# A minibinder for thioredoxin domain-containing protein 17

The target is thioredoxin domain-containing protein 17 from Protostomia.

Target sequence: MASNVSIEGFDQLKSTLEKYDKDKRIFVLFSGSKGKDGHSWCPDCVAAEKPIEEAVKSSLPSNGVFIECFVGDRASWKDTNCPFRTDSQTRLTDIPTLVEWGTPKRLVERELLDTETIKILFEED

Starting binder sequence: MSLEEAIREAERKLGKEAVREAFEKLARKLGYSDVEEVERMSPEDEEYAFRVRTFMKAFRRKLIRLLQ

Folding the sequences together gives this model.
């Protein structure tokens, strides 16, 4: 995945989001963390890598920041107390999830297998 | 070309069944099992509204490509 920013865990998400001015459009992809083999434990996240990369390369807006945020290993994600599930700003129920931060715009799961759908998020005014 | 115009033109050139089938195929690909639920939705579910709006834009793009 060609990403400008790659982070792990909820604390890094919070500190990273503080760095950007309000004139930036911030897009955060939430994915299962990578294991020893270099791939996410989440098969749906692996499947979405290519369509997301294609959409980012073609359509990420010039004021856009793309952040890849890893939510933890499978056990951490399945825990009902996982902060990515419980925090009011993330409220994740599924991964992969792509959010335009600070807005209600999010795409989940199979929507992220379709490059054209992802491009619409990036290209929308 | 608006979604309504794209639907009308595609139905005229390809038939209503072809347009319906294109809609259903896209819905299945993207995991929508109950698109009708959107019509019952409260305006407060902005995240779901965004996802459906995005689906409709993708459908419009598909129809425009079919008309080319």

All structures described here, and all gains, losses and ties in binding, are computed rather than measured.

## Trial 1: Y32R, R53K, T54F, R65H

In the starting binder, the initial working design, loop residue Y32 hydrogen-bonds to target E111. On helix 4, T54 rests against target I120, while R53 and R65 graze target E124 and E116. The replacements are predicted to destabilize the complex severely and are dropped. No reliable binding geometry emerges, so the cause is uncertain, although phenylalanine may be too bulky for position 54.

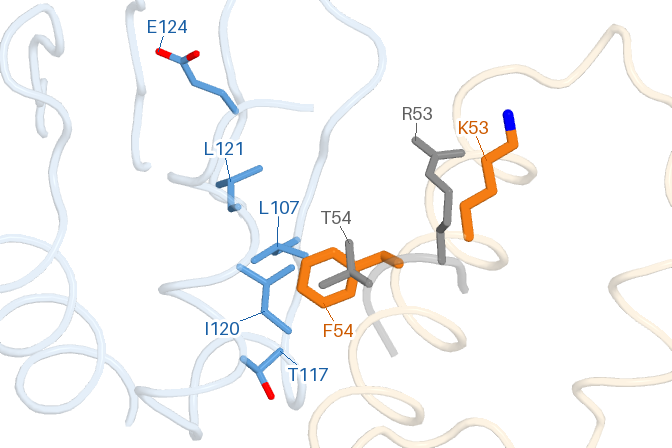
T54F and R53K near target L107, I120 and E124, with old side chains gray, new ones orange and target residues blue. Throughout, dashed lines are the polar contacts of just the one model drawn; the text goes by what most predictions agree on, which may be fewer bonds.

## Trial 2: L30H, R61F

L30, on binder helix 2, lies against target E111 and D114. Binder R61 touches target I120 and forms salt bridges with E116 and E123. Predicted affinity falls, and the working design stands. H30 hydrogen-bonds to target T117 and F61 still meets I120, but the arginine's salt bridges vanish, as does that between binder K57 and target E124. The lost charge pairing probably outweighs the new hydrogen bond.

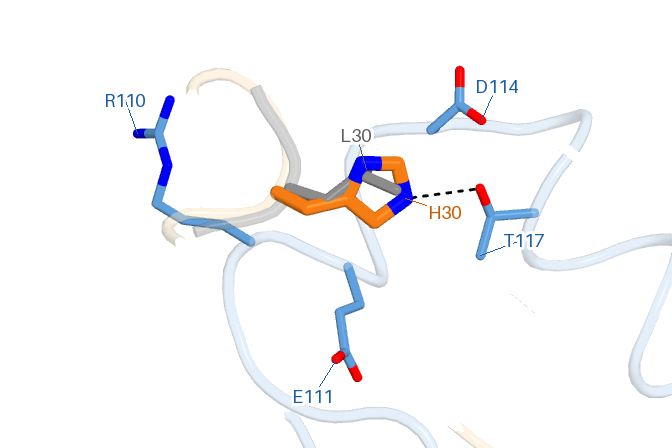
L30H beside target E111, D114 and T117.

## Trial 3: F50W, T54L

On binder helix 4, F50 contacts target K105, R106, L107 and L121, and T54 contacts target I120. Predicted binding is essentially unchanged, and neither replacement is kept. L54 extends to target L107 and T117, whereas W50 retains only K105 and L121. The salt bridges to target E116 and E124 disappear, while binder R51 gains a hydrogen bond to the backbone of target R106. Gains and losses may simply cancel.

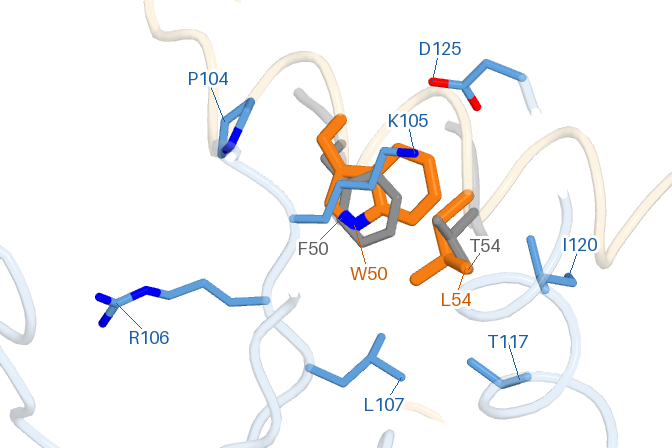
F50W and T54L with target K105, L107, T117 and I120.

## Trial 4: K29Q, G31E, Y32K, F50W

Binder K29 forms a salt bridge with target D114, G31 skims target R110, Y32 bonds to target E111, and F50 covers the target strand around L107. This variant badly underperforms in silico and is discarded. It cannot be placed with confidence. Since W50 is tolerated in trial 3, suspicion falls mainly on the replacements in helix 2 and the adjoining loop.

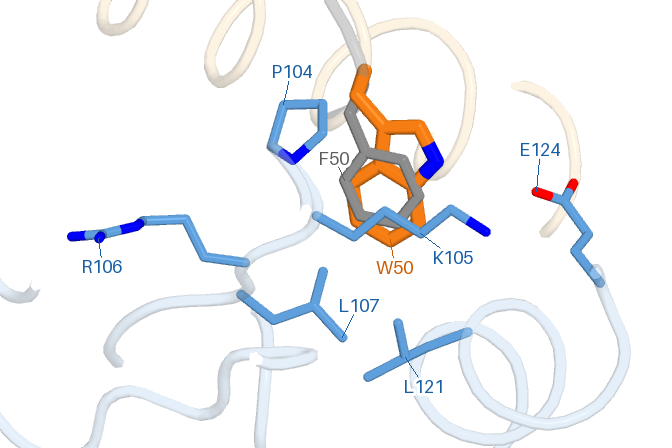
F50W among target K105, R106, L107 and L121.

## Trial 5: K29D, L30S, E47W, R61M

Binder K29 and L30 both meet target D114. On helix 4, E47 pairs with target R91 and R106, and R61 with target E116 and E123. Predicted binding is far weaker, so the starting binder stays. No dependable structure results, but removing complementary charges across the interface, and putting an aspartate near target D114, are plausible causes.

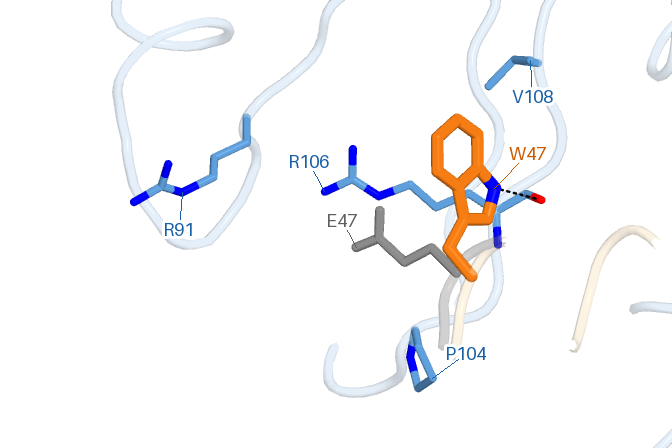
E47W near target R91, P104 and R106.

## Trial 6: E47F, R51I, K57R, R65K

Along binder helix 4, E47 pairs with target R91 and R106, R51 with target E111, and K57 with target E124; R65 is peripheral. The set is predicted to impair binding greatly and is not adopted. The model leaves the binder's position unresolved. K57R and R65K conserve charge, making the hydrophobic replacements at 47 and 51 the likelier liabilities.

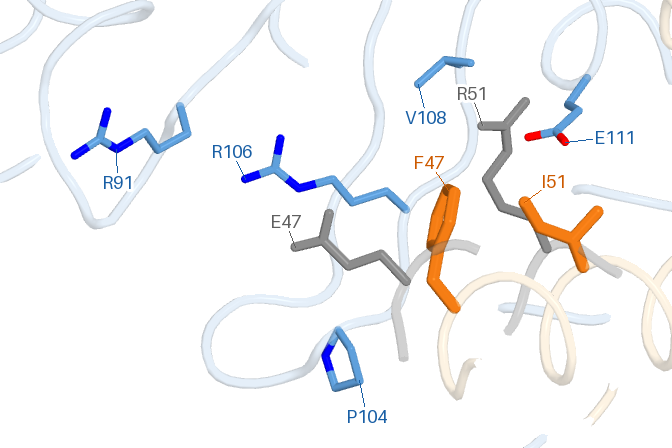
E47F and R51I facing target R91, R106 and E111.

## Trial 7: L30R, T54Y

Binder L30 sits against target E111 and D114, and binder T54 against target I120. Predicted affinity falls sharply, and both replacements are dropped. There is no trustworthy geometry to inspect. Arginine would seem to suit its acidic neighbors, but either it or the large tyrosine ring may fail to fit.

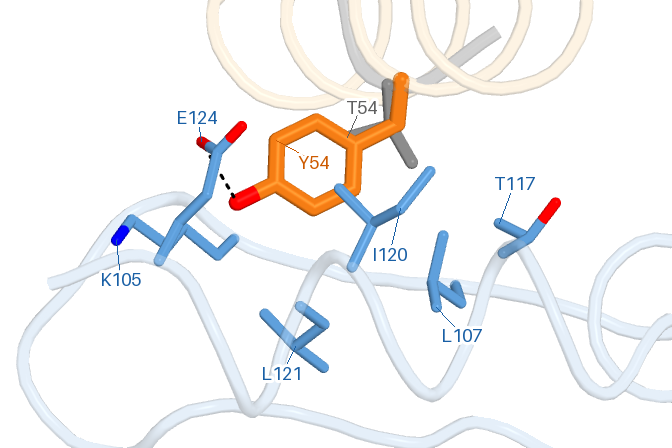
T54Y near target L107, T117, I120 and L121.

## Trial 8: T54Y, A58L

Binder T54 contacts target I120, and A58, a helical turn away, only brushes target T117 and I120. Enlarging both is predicted to destabilize the complex greatly, leaving the working design unchanged. Again no clear binding mode appears. The added bulk could hold helix 4 away from the target helix that carries I120.

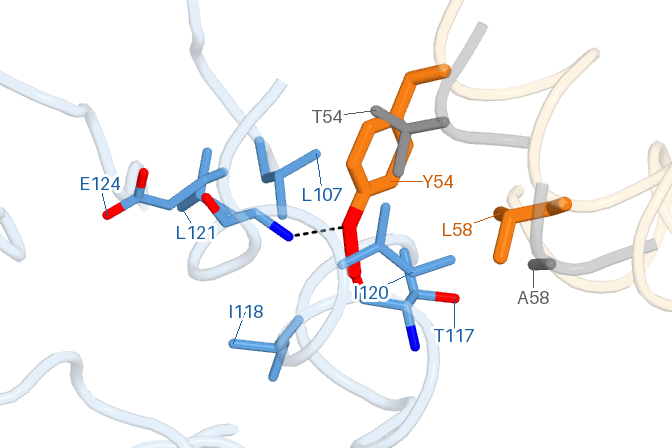
T54Y and A58L opposite target L107, T117 and I120.

## Trial 9: F50Y, T54V

Binder F50, which touches target K105, R106, L107 and L121, gains a hydroxyl. T54, against target I120, trades its hydroxyl for a methyl group. Predicted affinity rises substantially, and this becomes the working design.

V54 contacts target L107 as well as I120, while Y50 keeps K105 and L121. Valine is about the size of threonine but wholly nonpolar, which probably suits this hydrophobic patch, though its effect cannot be separated from that of Y50. The gain comes despite losing the salt bridges to target E116 and E124 and the contact between binder L30 and target D114.

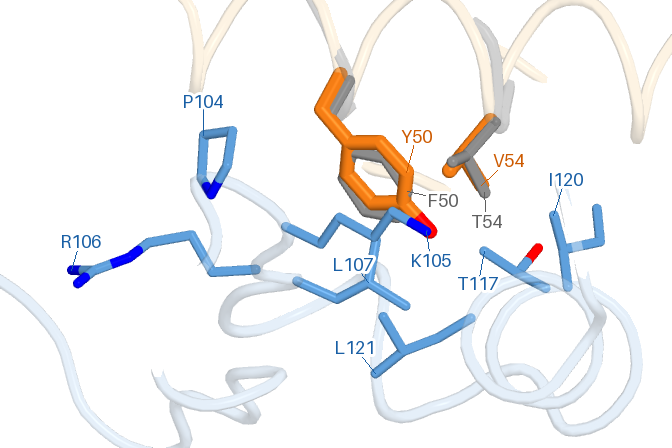
F50Y and T54V with target K105, L107, I120 and L121.

## Trial 10: L30D, G31D, E46V, K57L

Binder L30, E46 and K57 touch target E111, P104 and I120, respectively, and G31 lies at the edge of target R110. Predicted binding is much weaker, and the set is rejected. V46 and L57 preserve their positions' contacts, but neither aspartate engages the target, and binder K29 loses its hold on target R110 and D114. Repulsion from target E111 and D114 may displace helix 2, a cost that new salt bridges elsewhere apparently cannot repay.

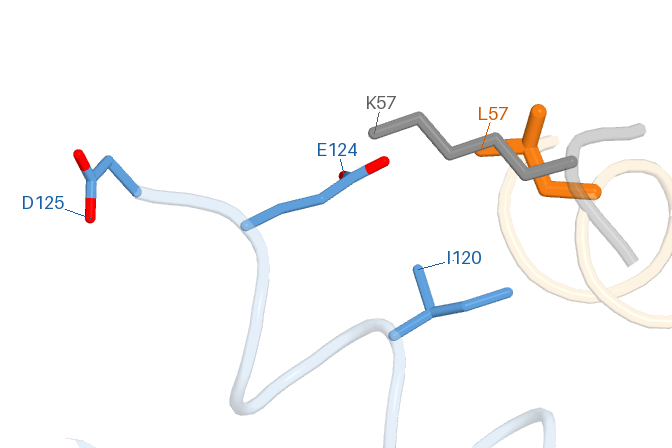
K57L beside target I120, E124 and D125.

## Trial 11: G31Q, V54F

Binder G31 scarcely reaches target R110, while V54 nestles against target L107 and I120. The pair underperforms in silico by a wide margin and is set aside. No convincing complex forms in the model. As in earlier trials with a ring at 54, crowding is a reasonable inference, although losing the flexible loop glycine could also matter.

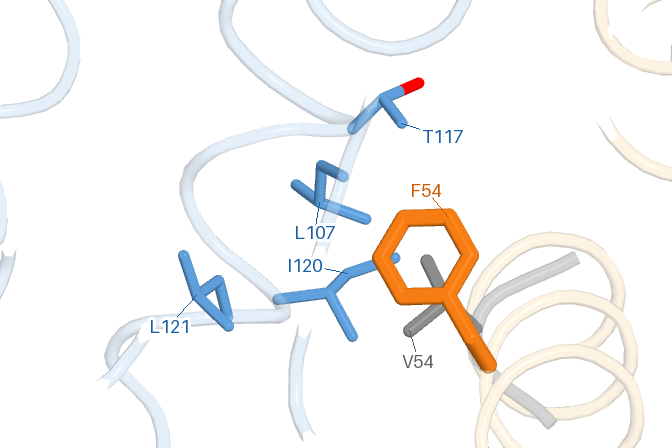
V54F among target L107, T117, I120 and L121.

## Trial 12: L30F, E46Y

Aromatic residues replace binder L30, next to target E111, and E46, next to target P104. They are predicted to impair binding severely and are not retained. The binder's placement is too uncertain for contacts to explain the loss.

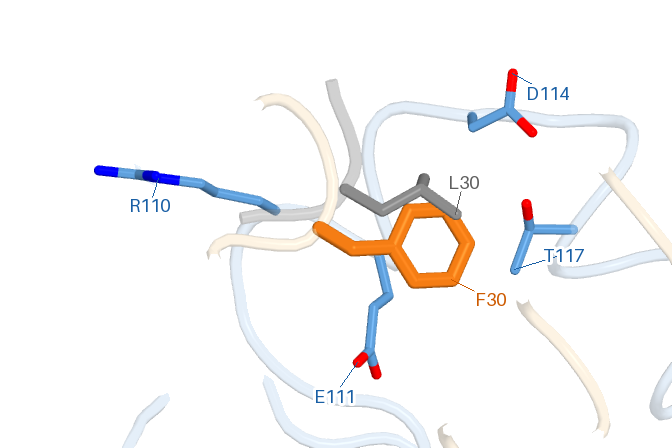
L30F near target R110, E111 and D114.

## Trial 13: E39L, P43G, E47S, Y48K

Binder E47 lies against target P104 and forms a salt bridge with R106. E39 and P43 on helix 3, and Y48 on helix 4, make no lasting target contact. The combination is predicted to stabilize the complex, and all of it enters the working design.

S47 gives up the salt bridge but still touches target R106 and hydrogen-bonds to the backbone of P104. A short hydroxyl side chain may fit this target loop better than glutamate. The other new residues remain out of contact but could contribute by adjusting the binder's fold.

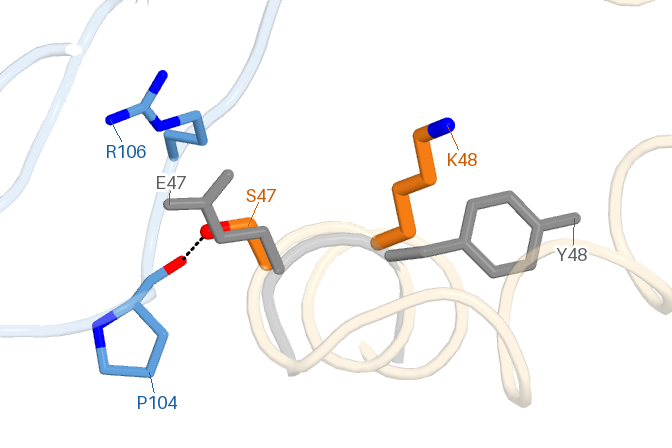
E47S and Y48K with target P104 and R106.

## Trial 14: L14Y, K48Y, Y50F, V54T

Binder L14, on helix 1, and K48 lie outside the interface. Y50 touches target K105 and L121, and V54 touches target L107 and I120. Predicted affinity falls steeply, so the working design holds. F50 and T54 resume their starting contacts, and the salt bridges to target E116 and E124 return. This mirrors trial 9 and suggests that Y50 and V54 together are worth more than those bridges, although the outlying replacements may share the blame.

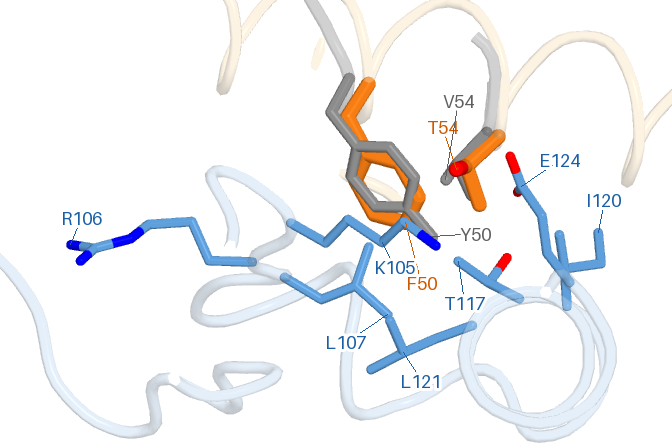
Y50F and V54T against target K105, L107, I120 and L121.

## Trial 15: K29R, V54A

Binder K29 lies against target D114, pairs with its charge and makes a backbone hydrogen bond to R110. Binder V54 spans target L107 and I120. Predicted binding is weaker, and the variant is dropped. R29 preserves the polar interactions but packs less closely, A54 hardly reaches its partners, and binder R61 slips off target I120. Alanine probably leaves the hydrophobic patch underfilled.

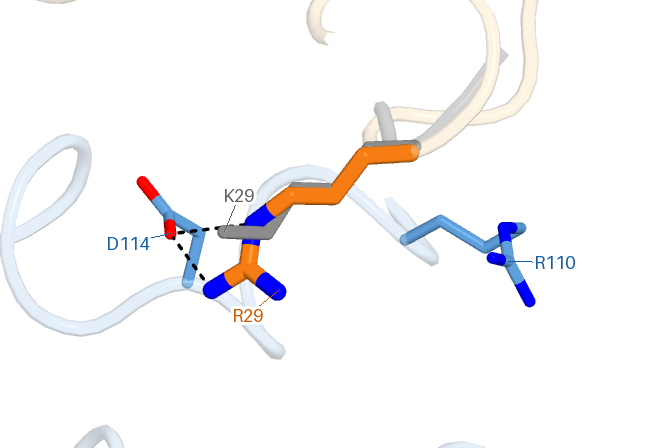
K29R beside target R110 and D114.

## Trial 16: R28W, S47L, Y50F, R61I

Binder R28 grazes target R110, S47 bonds to the target backbone at P104, Y50 meets target K105 and L121, and R61 engages target I120 and E123. The replacements are predicted to destabilize the complex markedly, and none is kept. W28 gains a backbone hydrogen bond to target R110 and F50 broadens its contacts, but L47 loses the bond to P104 and I61 the bridge to E123. These polar losses may dominate, perhaps along with that of the tyrosine hydroxyl.

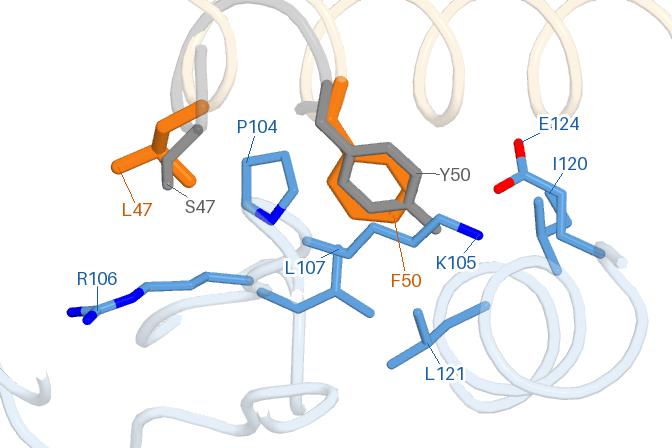
Y50F and S47L near target P104, K105, R106 and L121.

## Trial 17: R51M, R61H

Binder R51 and R61 form salt bridges with target E111 and E123, respectively. Replacing them is predicted to impair binding greatly, so both arginines stay. M51 and H61 still touch target E111 and I120, but without charge pairing, and binder K57 takes over target E123. Because packing survives, the missing positive charges are the likely cause.

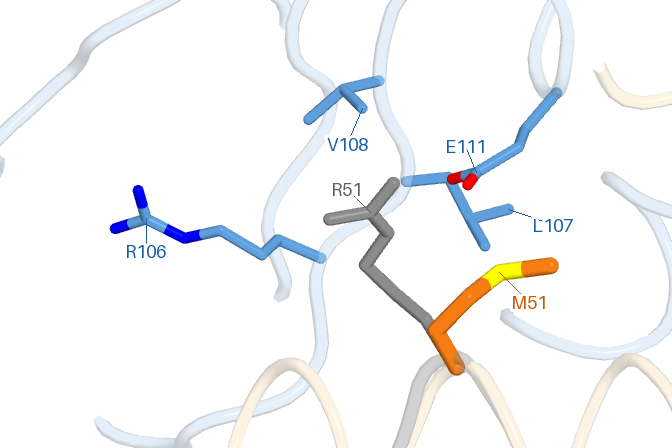
R51M with target R106, V108 and E111.

## Trial 18: K29S, R51F

Binder K29 holds target R110 and D114, and binder R51 pairs with target E111. Predicted affinity falls heavily, and the working design is retained. S29 disengages, while F51 spreads over target L107, E111 and T117. New contacts form around target R110, but binder Y32 and S47 lose their hydrogen bonds and V54 leaves target L107. Besides removing salt bridges, the pair appears to shift the binder out of its favored position.

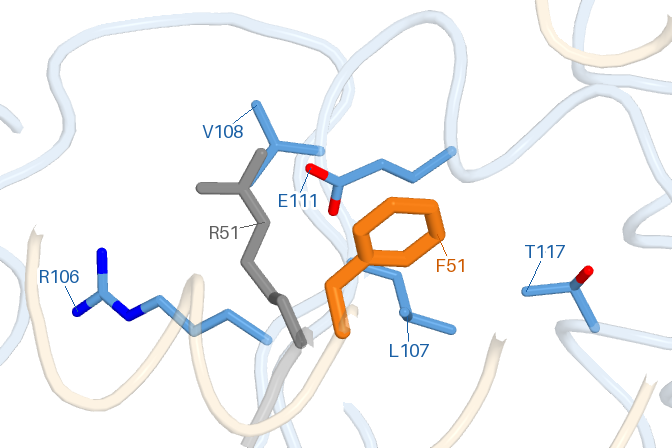
R51F among target L107, E111 and T117.

## The final design

The best design comes from trial 13 and carries E39L, P43G, E47S, Y48K, F50Y and T54V. Its interface is modelled with confidence, and its predicted binding is far stronger than that of the starting binder.

Final sequence: MSLEEAIREAERKLGKEAVREAFEKLARKLGYSDVEEVLRMSGEDESKAYRVRVFMKAFRRKLIRLLQ

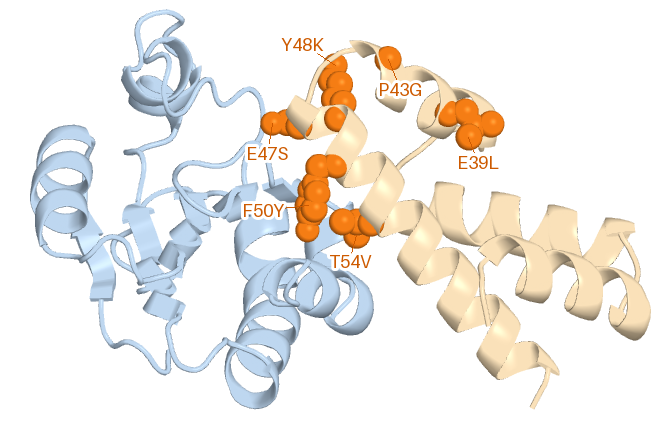
The whole final complex, with the target pale blue, the binder pale orange and side chains that differ from the start shown as orange spheres.

## What this target wants from a binder

The predictions favor a helix that covers target L107, I120 and L121 with a compact nonpolar side chain at 54 and tyrosine at 50. Valine serves best at 54 among the combinations tried: alanine appears too small, and every variant with an aromatic ring there fares much worse. At 47, the favored design has a serine that bonds to the backbone of target P104.

Around this center, the predictions favor positive charges facing the target's acids: binder K29 with D114, R51 with E111, and R61 with E123. Binder L30 and Y32 add packing and a hydrogen bond at target E111, while the salt bridges to target E116 and E124 appear dispensable.

They disfavor acidic residues at binder positions 29 to 31, aromatic rings at 30 or 54, and uncharged replacements at 51 or 61. Because every trial changes several residues, these preferences are inferences from combinations.